# Minibinder variants against an Acinetobacter DUF2147 domain-containing protein

Target, the DUF2147 domain-containing protein: MNKILIFVASAFLASASWANDSIQGTKWKTIDDKTGKPKFLIEIKKVKDNIYNGSIVDVFDLENKLTCKSCNGRLMGKRLQGTTVINSLKLVESGKFKDGKILDPDSGRIYSLEGELVENGKKLKLRGYLGISALGRSQTWLRVN

Starting minibinder: SYADFVKVLKAALEMAESVQNEQDTKELEELVKKQIAYFEKEKGPDSEEVKVLKELNSYVSKDIDKLIRLLKKYIKKYQ

The predicted pose of the binder on its target:
């Protein structure tokens, strides 16, 4: 009657725990540091193994929804929706990302980018910097899906 | 070691070479002031890094071409 048990099947569960680091298809609200309000909705897409891009899929500020009136530099007067702002962000450890680039729409500048999933993947802490990361700025993005 | 100092000088040079308007100048000044505060804490207010960065900061809003020349000189010196 009882072979049940066998169970060694547990091996399948252990395999599932390794898939924890994909952010493919995740969507993130960016938060304006000054107002605390959502600014953009960013979708993350895998472009190679462990390499991710992120693009603006919605703009919450109605004044800038069609074209960016508050932008400086290369994005002044441009449509932000569809713009790739995270480029080549590399997953290097569980929930940790390095070697990426982020385009700041407001300034039109490109920063080096590091990131970390926190709060069980509900938040993405991002640090953009020039030169050394100690002089960077951090933002926390909120997962929506 | 001057490795971090060279990295921050290169970041300032990249920004200085892209200055096109007053907003760009303001952002560059903010970057250099953050660099000064960092090296004041890490190396002290009388360190070579702080002295050089304060000299550079004095040109940010006054003479961007001189700032660029000085940045290139110091990068070469400490590289």

All structures were modeled, and each binding outcome is a prediction drawn from them, not a measurement.

## Variant 1

Binder alanine 11 was mutated to arginine and leucine 31 to phenylalanine. Ala11 had rested against target Leu130, while Leu31 had no stable contact. Computed binding went down sharply, and no reliable complex was modeled. Arginine may have been too large and polar for this site.

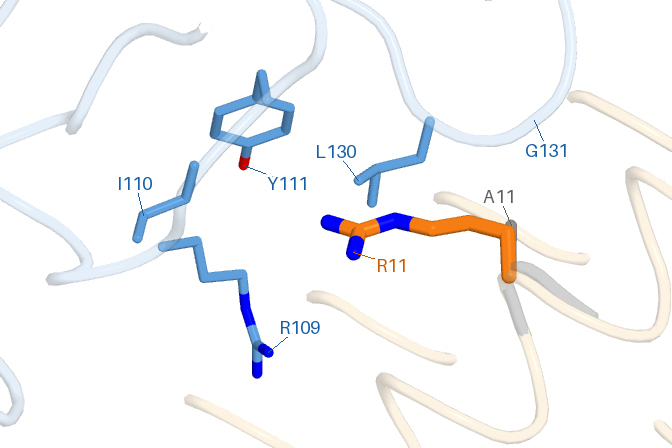
Alanine 11 to arginine is overlaid on the parent's pose near target Leu130 and Gly131, with the old side chain gray, the new orange and target residues blue. Each close-up shows one of several predicted models, with close polar atoms joined by dashes; the text counts only contacts that most of the models share.

## Variant 2

Glutamate 27 was changed to aspartate and leucine 31 to tyrosine. Glu27 had formed a salt bridge with target Arg109, and Leu31 had lacked a steady partner. Predicted affinity was higher, and this variant became the parent. Asp27 only grazed Arg109, but Tyr31 packed against target Leu130 and hydrogen-bonded to its backbone, and binder Met15 also reached Leu130. Tyrosine's combination of ring and hydroxyl plausibly suited this loop, although neither mutation was tested alone.

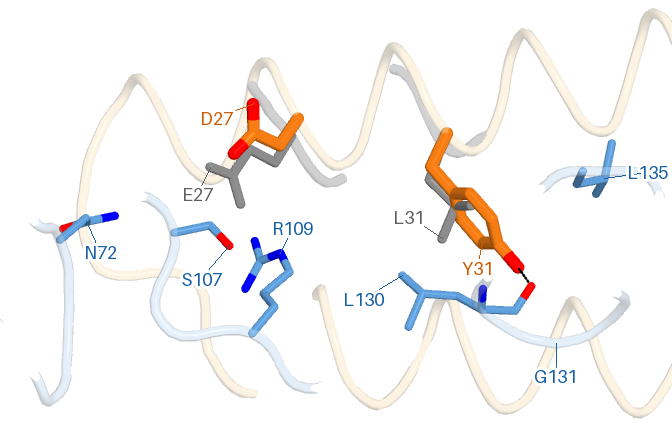
Leucine 31 to tyrosine and glutamate 27 to aspartate are shown with target Arg109 and Leu130.

## Variant 3

Asparagine 21 was mutated to aspartate and tyrosine 31 back to leucine. Asn21 had hydrogen-bonded to target Asn72, and Tyr31 to the target's Leu130 backbone. The pair was predicted to be very harmful, leaving the binder's placement uncertain. Both mutations removed side-chain hydrogen-bond donors, which may explain the loss.

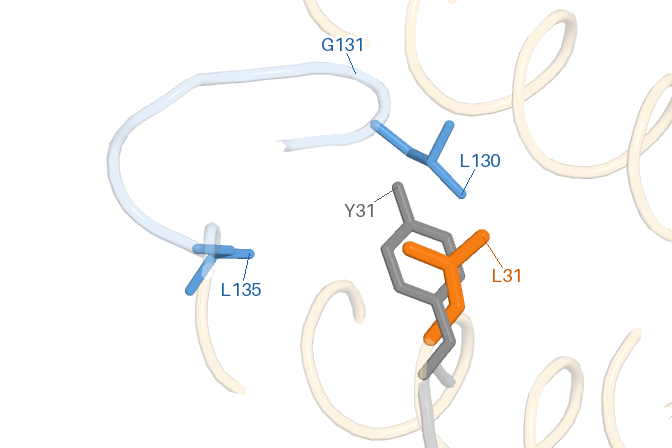
Tyrosine 31 to leucine is shown with target Leu130, Gly131 and Leu135.

## Variant 4

The mutations were alanine 12 to leucine, methionine 15 to phenylalanine and aspartate 27 to glutamate. Ala12 had no stable contact, Met15 had packed against target Arg109 and Leu130, and Asp27 had grazed Arg109. Computed binding went down. Apart from Glu27 brushing target Ser107, the contacts were unchanged and did not explain the decline.

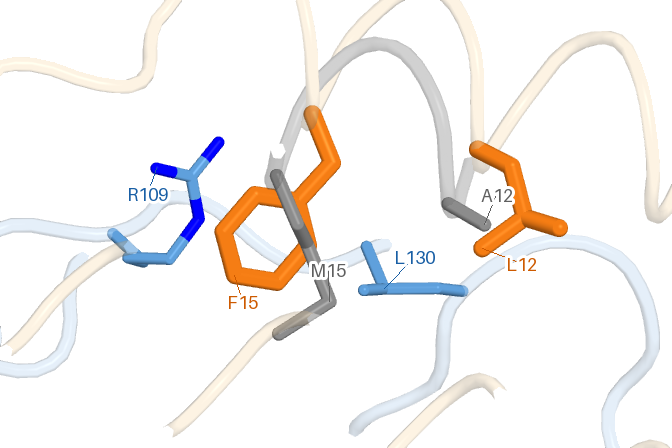
Methionine 15 to phenylalanine and alanine 12 to leucine appear with target Arg109 and Leu130.

## Variant 5

Aspartate 4 was changed to lysine, aspartate 27 to alanine and tyrosine 31 to serine. The old residues had touched target Ile132, Arg109 (lightly) and Leu130, respectively. Predicted affinity was much lower, with no dependable binding mode. Serine was probably too short to replace tyrosine, and removing acids may also have been unfavorable near the target's arginines.

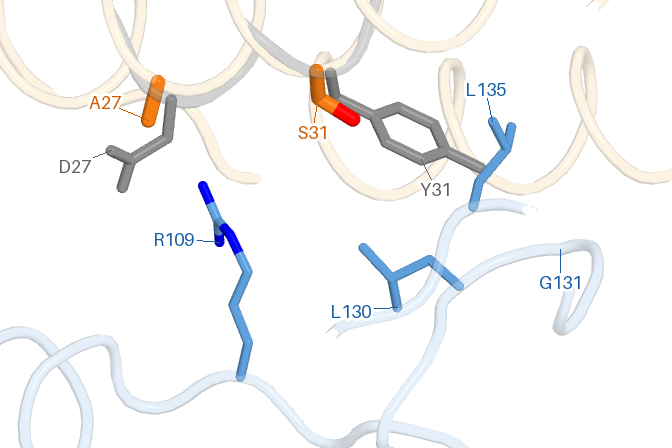
Tyrosine 31 to serine and aspartate 27 to alanine are overlaid on the parent's pose beside target Arg109 and Leu130.

## Variant 6

Glutamate 14 was mutated to aspartate and lysine 34 to glutamate. Glu14 had no steady partner, whereas Lys34 had lain against target Leu135 and hydrogen-bonded to its backbone. Computed binding went down steeply, and the complex could not be modeled reliably. Glutamate cannot ordinarily donate a hydrogen bond to a backbone carbonyl, a likely contributor.

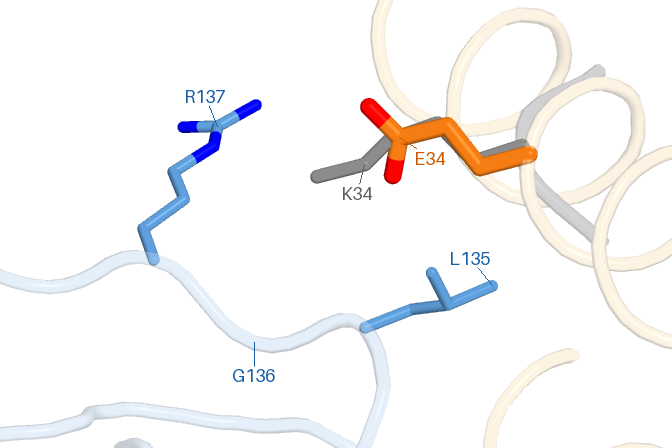
Lysine 34 to glutamate is shown with target Leu135, Gly136 and Arg137.

## Variant 7

This variant combined methionine 15 to tryptophan, asparagine 21 to glycine and aspartate 27 to tryptophan. On the target, Met15 had contacted Arg109 and Leu130, Asn21 had bonded to Asn72, and Asp27 had brushed Arg109. The combination was predicted to be strongly harmful and gave no trustworthy placement. The bulky indoles may have crowded the area around Arg109.

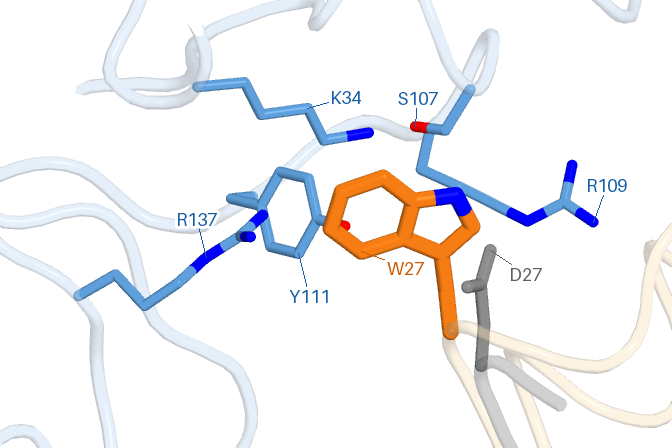
Aspartate 27 to tryptophan appears with target Ser107, Arg109 and Tyr111.

## Variant 8

Methionine 15 was changed to glutamine, lysine 34 to tyrosine and tyrosine 38 to phenylalanine. Met15 had touched target Arg109 and Leu130, Lys34 had bonded to target Leu135, and Tyr38 had covered target Ile132, Ala134 and Leu135. Predicted affinity was far lower, and the binding mode was unresolved. Polarity at position 15 or loss of the lysine's hydrogen bond could have contributed.

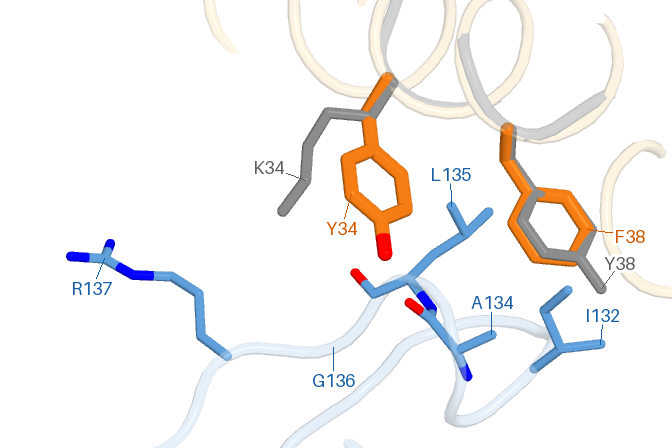
Lysine 34 to tyrosine and tyrosine 38 to phenylalanine are overlaid on the parent's pose near target Ile132 and Leu135.

## Variant 9

The mutations were methionine 15 to leucine, lysine 34 to arginine and glutamine 35 to alanine. Met15 had contacted target Arg109 and Leu130, while Lys34 and Gln35 had both met target Leu135. Computed binding went up substantially, making this the new parent.

Leu15 kept methionine's partners, Ala35 only grazed Leu135, and binder Asp27 now packed against Arg109. Arg34 hydrogen-bonded to the backbone of target Leu135 and Gly136, despite the like charge of target Arg137 nearby. Its branched guanidinium probably spanned the backbone better than lysine's amine, although the mutations' contributions were not separated.

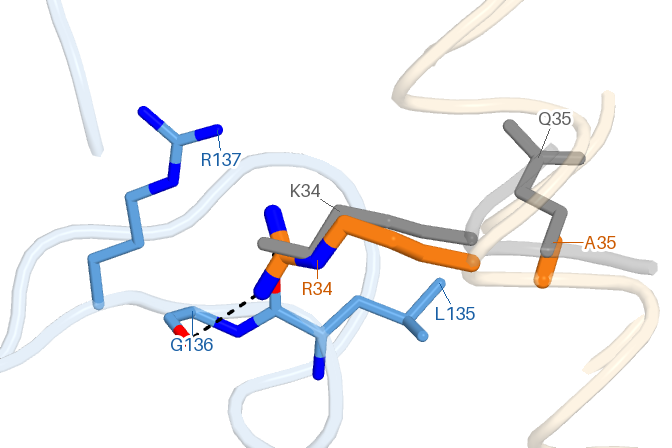
Lysine 34 to arginine and glutamine 35 to alanine are shown with target Leu135, Gly136 and Arg137.

## Variant 10

Aspartate 27 was mutated to glutamine and tyrosine 31 to leucine. Asp27 had formed a salt bridge with target Arg109, and Tyr31 had engaged target Leu130 and Leu135. Predicted affinity was lower. Gln27 hydrogen-bonded to target Arg109 and Tyr111, while Leu31 only skimmed the leucines. New hydrogen bonds here and elsewhere apparently did not offset losing the charge pair and tyrosine's contacts.

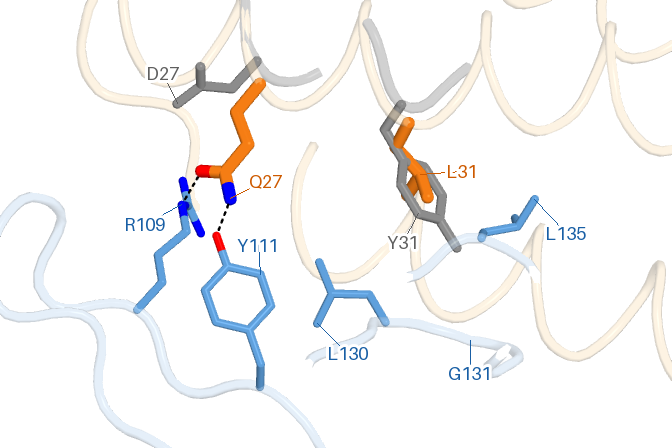
Tyrosine 31 to leucine and aspartate 27 to glutamine appear with target Arg109, Tyr111, Leu130 and Leu135.

## Variant 11

Alanine 11 was changed to isoleucine and glutamate 30 to tyrosine. Ala11 had touched target Leu130, and Glu30 had paired with target Arg137. Computed binding went down markedly. Ile11 additionally reached target Gly131, which binder Lys7 no longer contacted, and Tyr30 lay against Arg137. Crowding by isoleucine and the lost salt bridge were both plausible causes.

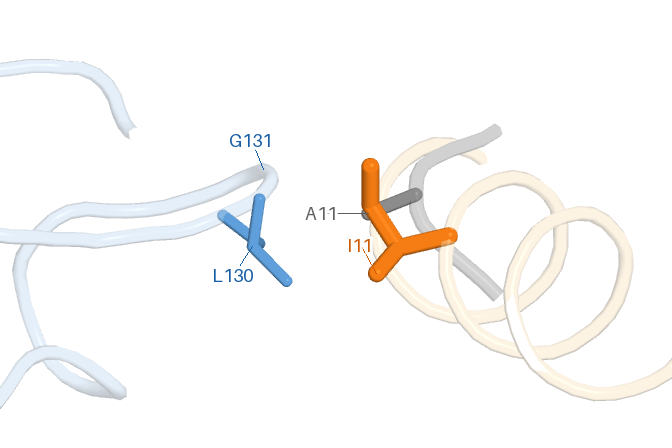
Alanine 11 to isoleucine is shown with target Leu130 and Gly131.

## Variant 12

Asparagine 21 was mutated to glutamine and aspartate 27 to tyrosine. Asn21 had grazed target Asn72, and Asp27 had paired with target Arg109. The change was predicted to be harmful. Gln21 found no steady partner, Tyr27 packed against target Arg109 and Tyr111, and binder Asp24 also lost its salt bridge to Arg109. Aromatic packing seemed a poor substitute for complementary charge.

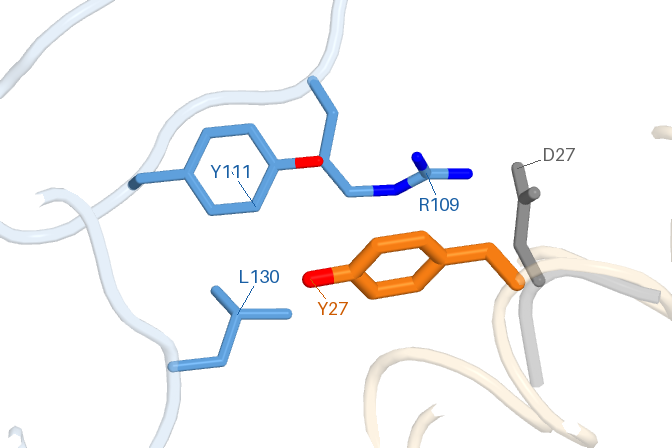
Aspartate 27 to tyrosine appears with target Arg109, Tyr111 and Leu130.

## Variant 13

The mutations were asparagine 21 to lysine and glutamine 23 to glycine. Asn21 had brushed target Asn72, and Gln23 had no stable contact. Predicted affinity was essentially unchanged, so the parent was retained. Neither new residue engaged the target. A new hydrogen bond from binder Ser18 to target Arg109 may have compensated for binder Asp24 losing its salt bridge.

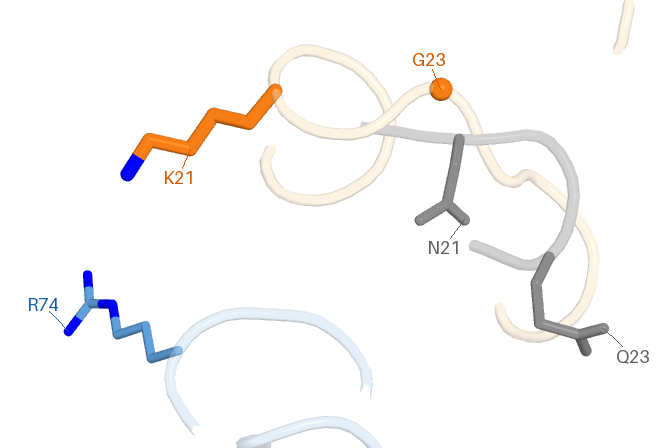
Asparagine 21 to lysine and glutamine 23 to glycine are shown near target Arg74, with the parent overlaid on the new pose.

## Variant 14

Arginine 34 was changed to lysine and alanine 35 to phenylalanine. Arg34 had bonded to the backbone of target Leu135 and Gly136, and Ala35 had grazed Leu135. Computed binding went down greatly. Phe35 packed against target Ile132 and Leu135, but Lys34 made no backbone hydrogen bond, and binder Tyr31 lost its own. Because lysine had formed such a bond in earlier parents, the added ring may have displaced the target loop.

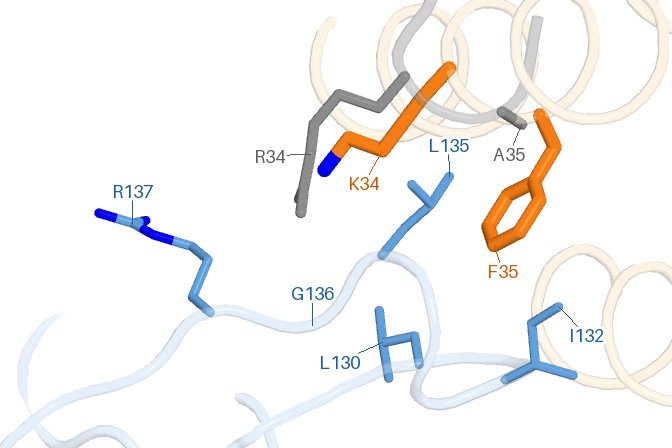
Arginine 34 to lysine and alanine 35 to phenylalanine appear with target Ile132, Leu135 and Gly136.

## Variant 15

This variant combined glutamate 30 to aspartate, arginine 34 to lysine and alanine 35 to tyrosine. On the target, Glu30 had paired with Arg137, Arg34 had bonded to Leu135 and Gly136, and Ala35 had brushed Leu135. Predicted affinity was much lower. Tyr35 hydrogen-bonded to the backbone of target Leu130 and Ile132, yet the salt bridge, arginine's backbone bonds and packing by binder Val8 disappeared. The new contacts seemingly came at the expense of more valuable ones.

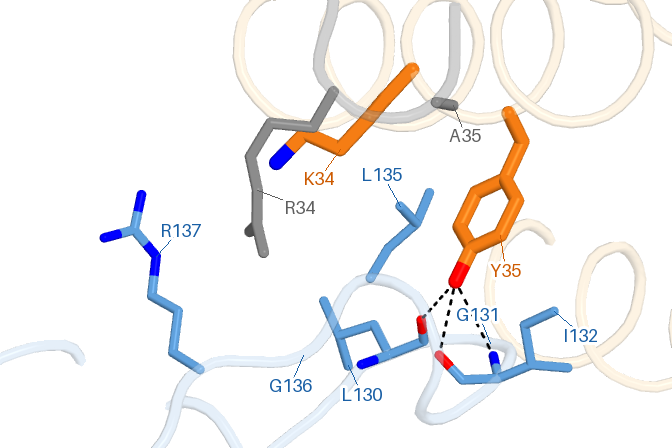
Alanine 35 to tyrosine and arginine 34 to lysine are shown with target Leu130, Ile132 and Leu135.

## Variant 16

Alanine 35 was mutated to arginine and tyrosine 38 to leucine. Ala35 had skimmed target Leu135, and Tyr38 had covered target Ile132, Ala134 and Leu135. Together they were predicted to be severely harmful, and no reliable complex emerged. A large charged residue beside this nonpolar patch, or loss of the ring covering it, could have been responsible.

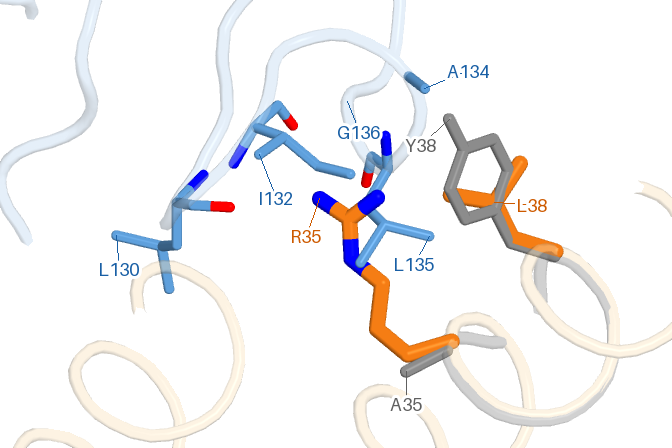
Tyrosine 38 to leucine and alanine 35 to arginine are overlaid on the parent's pose near target Ile132, Ala134 and Leu135.

## Variant 17

The mutations were lysine 7 to arginine, glutamate 30 to arginine and arginine 34 to methionine. On the target, Lys7 had touched Gly131 and Ile132, Glu30 had paired with Arg137, and Arg34 had bonded to Leu135 and Gly136. Computed binding went down. Arg7 kept lysine's contacts, Arg30 faced the like-charged Arg137, and Met34 only grazed Leu135. Repulsion and lost hydrogen bonds probably both contributed.

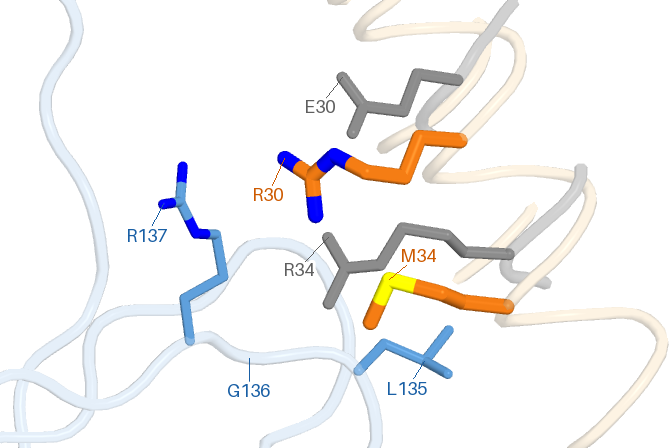
Arginine 34 to methionine and glutamate 30 to arginine appear with target Leu135, Gly136 and Arg137.

## Final design and target preferences

Variant 9 was the best design, with far higher predicted affinity than the starting minibinder. It carried Asp27 and Tyr31 from variant 2, together with Leu15, Arg34 and Ala35.

Final sequence: SYADFVKVLKAALELAESVQNEQDTKDLEEYVKRAIAYFEKEKGPDSEEVKVLKELNSYVSKDIDKLIRLLKKYIKKYQ

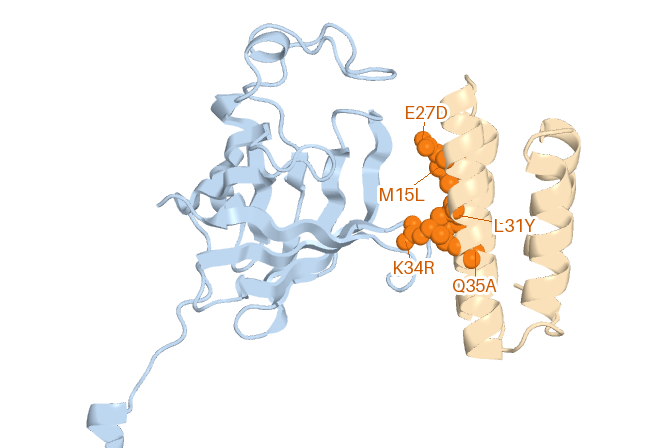
The final complex is shown with the target pale blue, the binder pale orange and side chains differing from the start as orange spheres.

The predictions favored a binder that covered the nonpolar side chains of the target's Leu130–Gly136 loop and hydrogen-bonded to its backbone. Binder Asp4, Lys7, Val8, a small Ala11, an aliphatic Leu15 and an aromatic Tyr38 supplied packing, while Tyr31 and Arg34 also supplied long-reaching hydrogen-bond donors. Acids complemented the flanking charges, with binder Asp24 and Asp27 meeting target Arg109, and Glu30 meeting target Arg137.

Variants that removed those donors, gave up the acids at binder positions 27 or 30, or added bulk at 11, 15 or 35 were disfavored, even when they made new contacts. Positions 21 and 23 appeared more tolerant. Because every variant combined mutations, these preferences for individual positions remain inferences.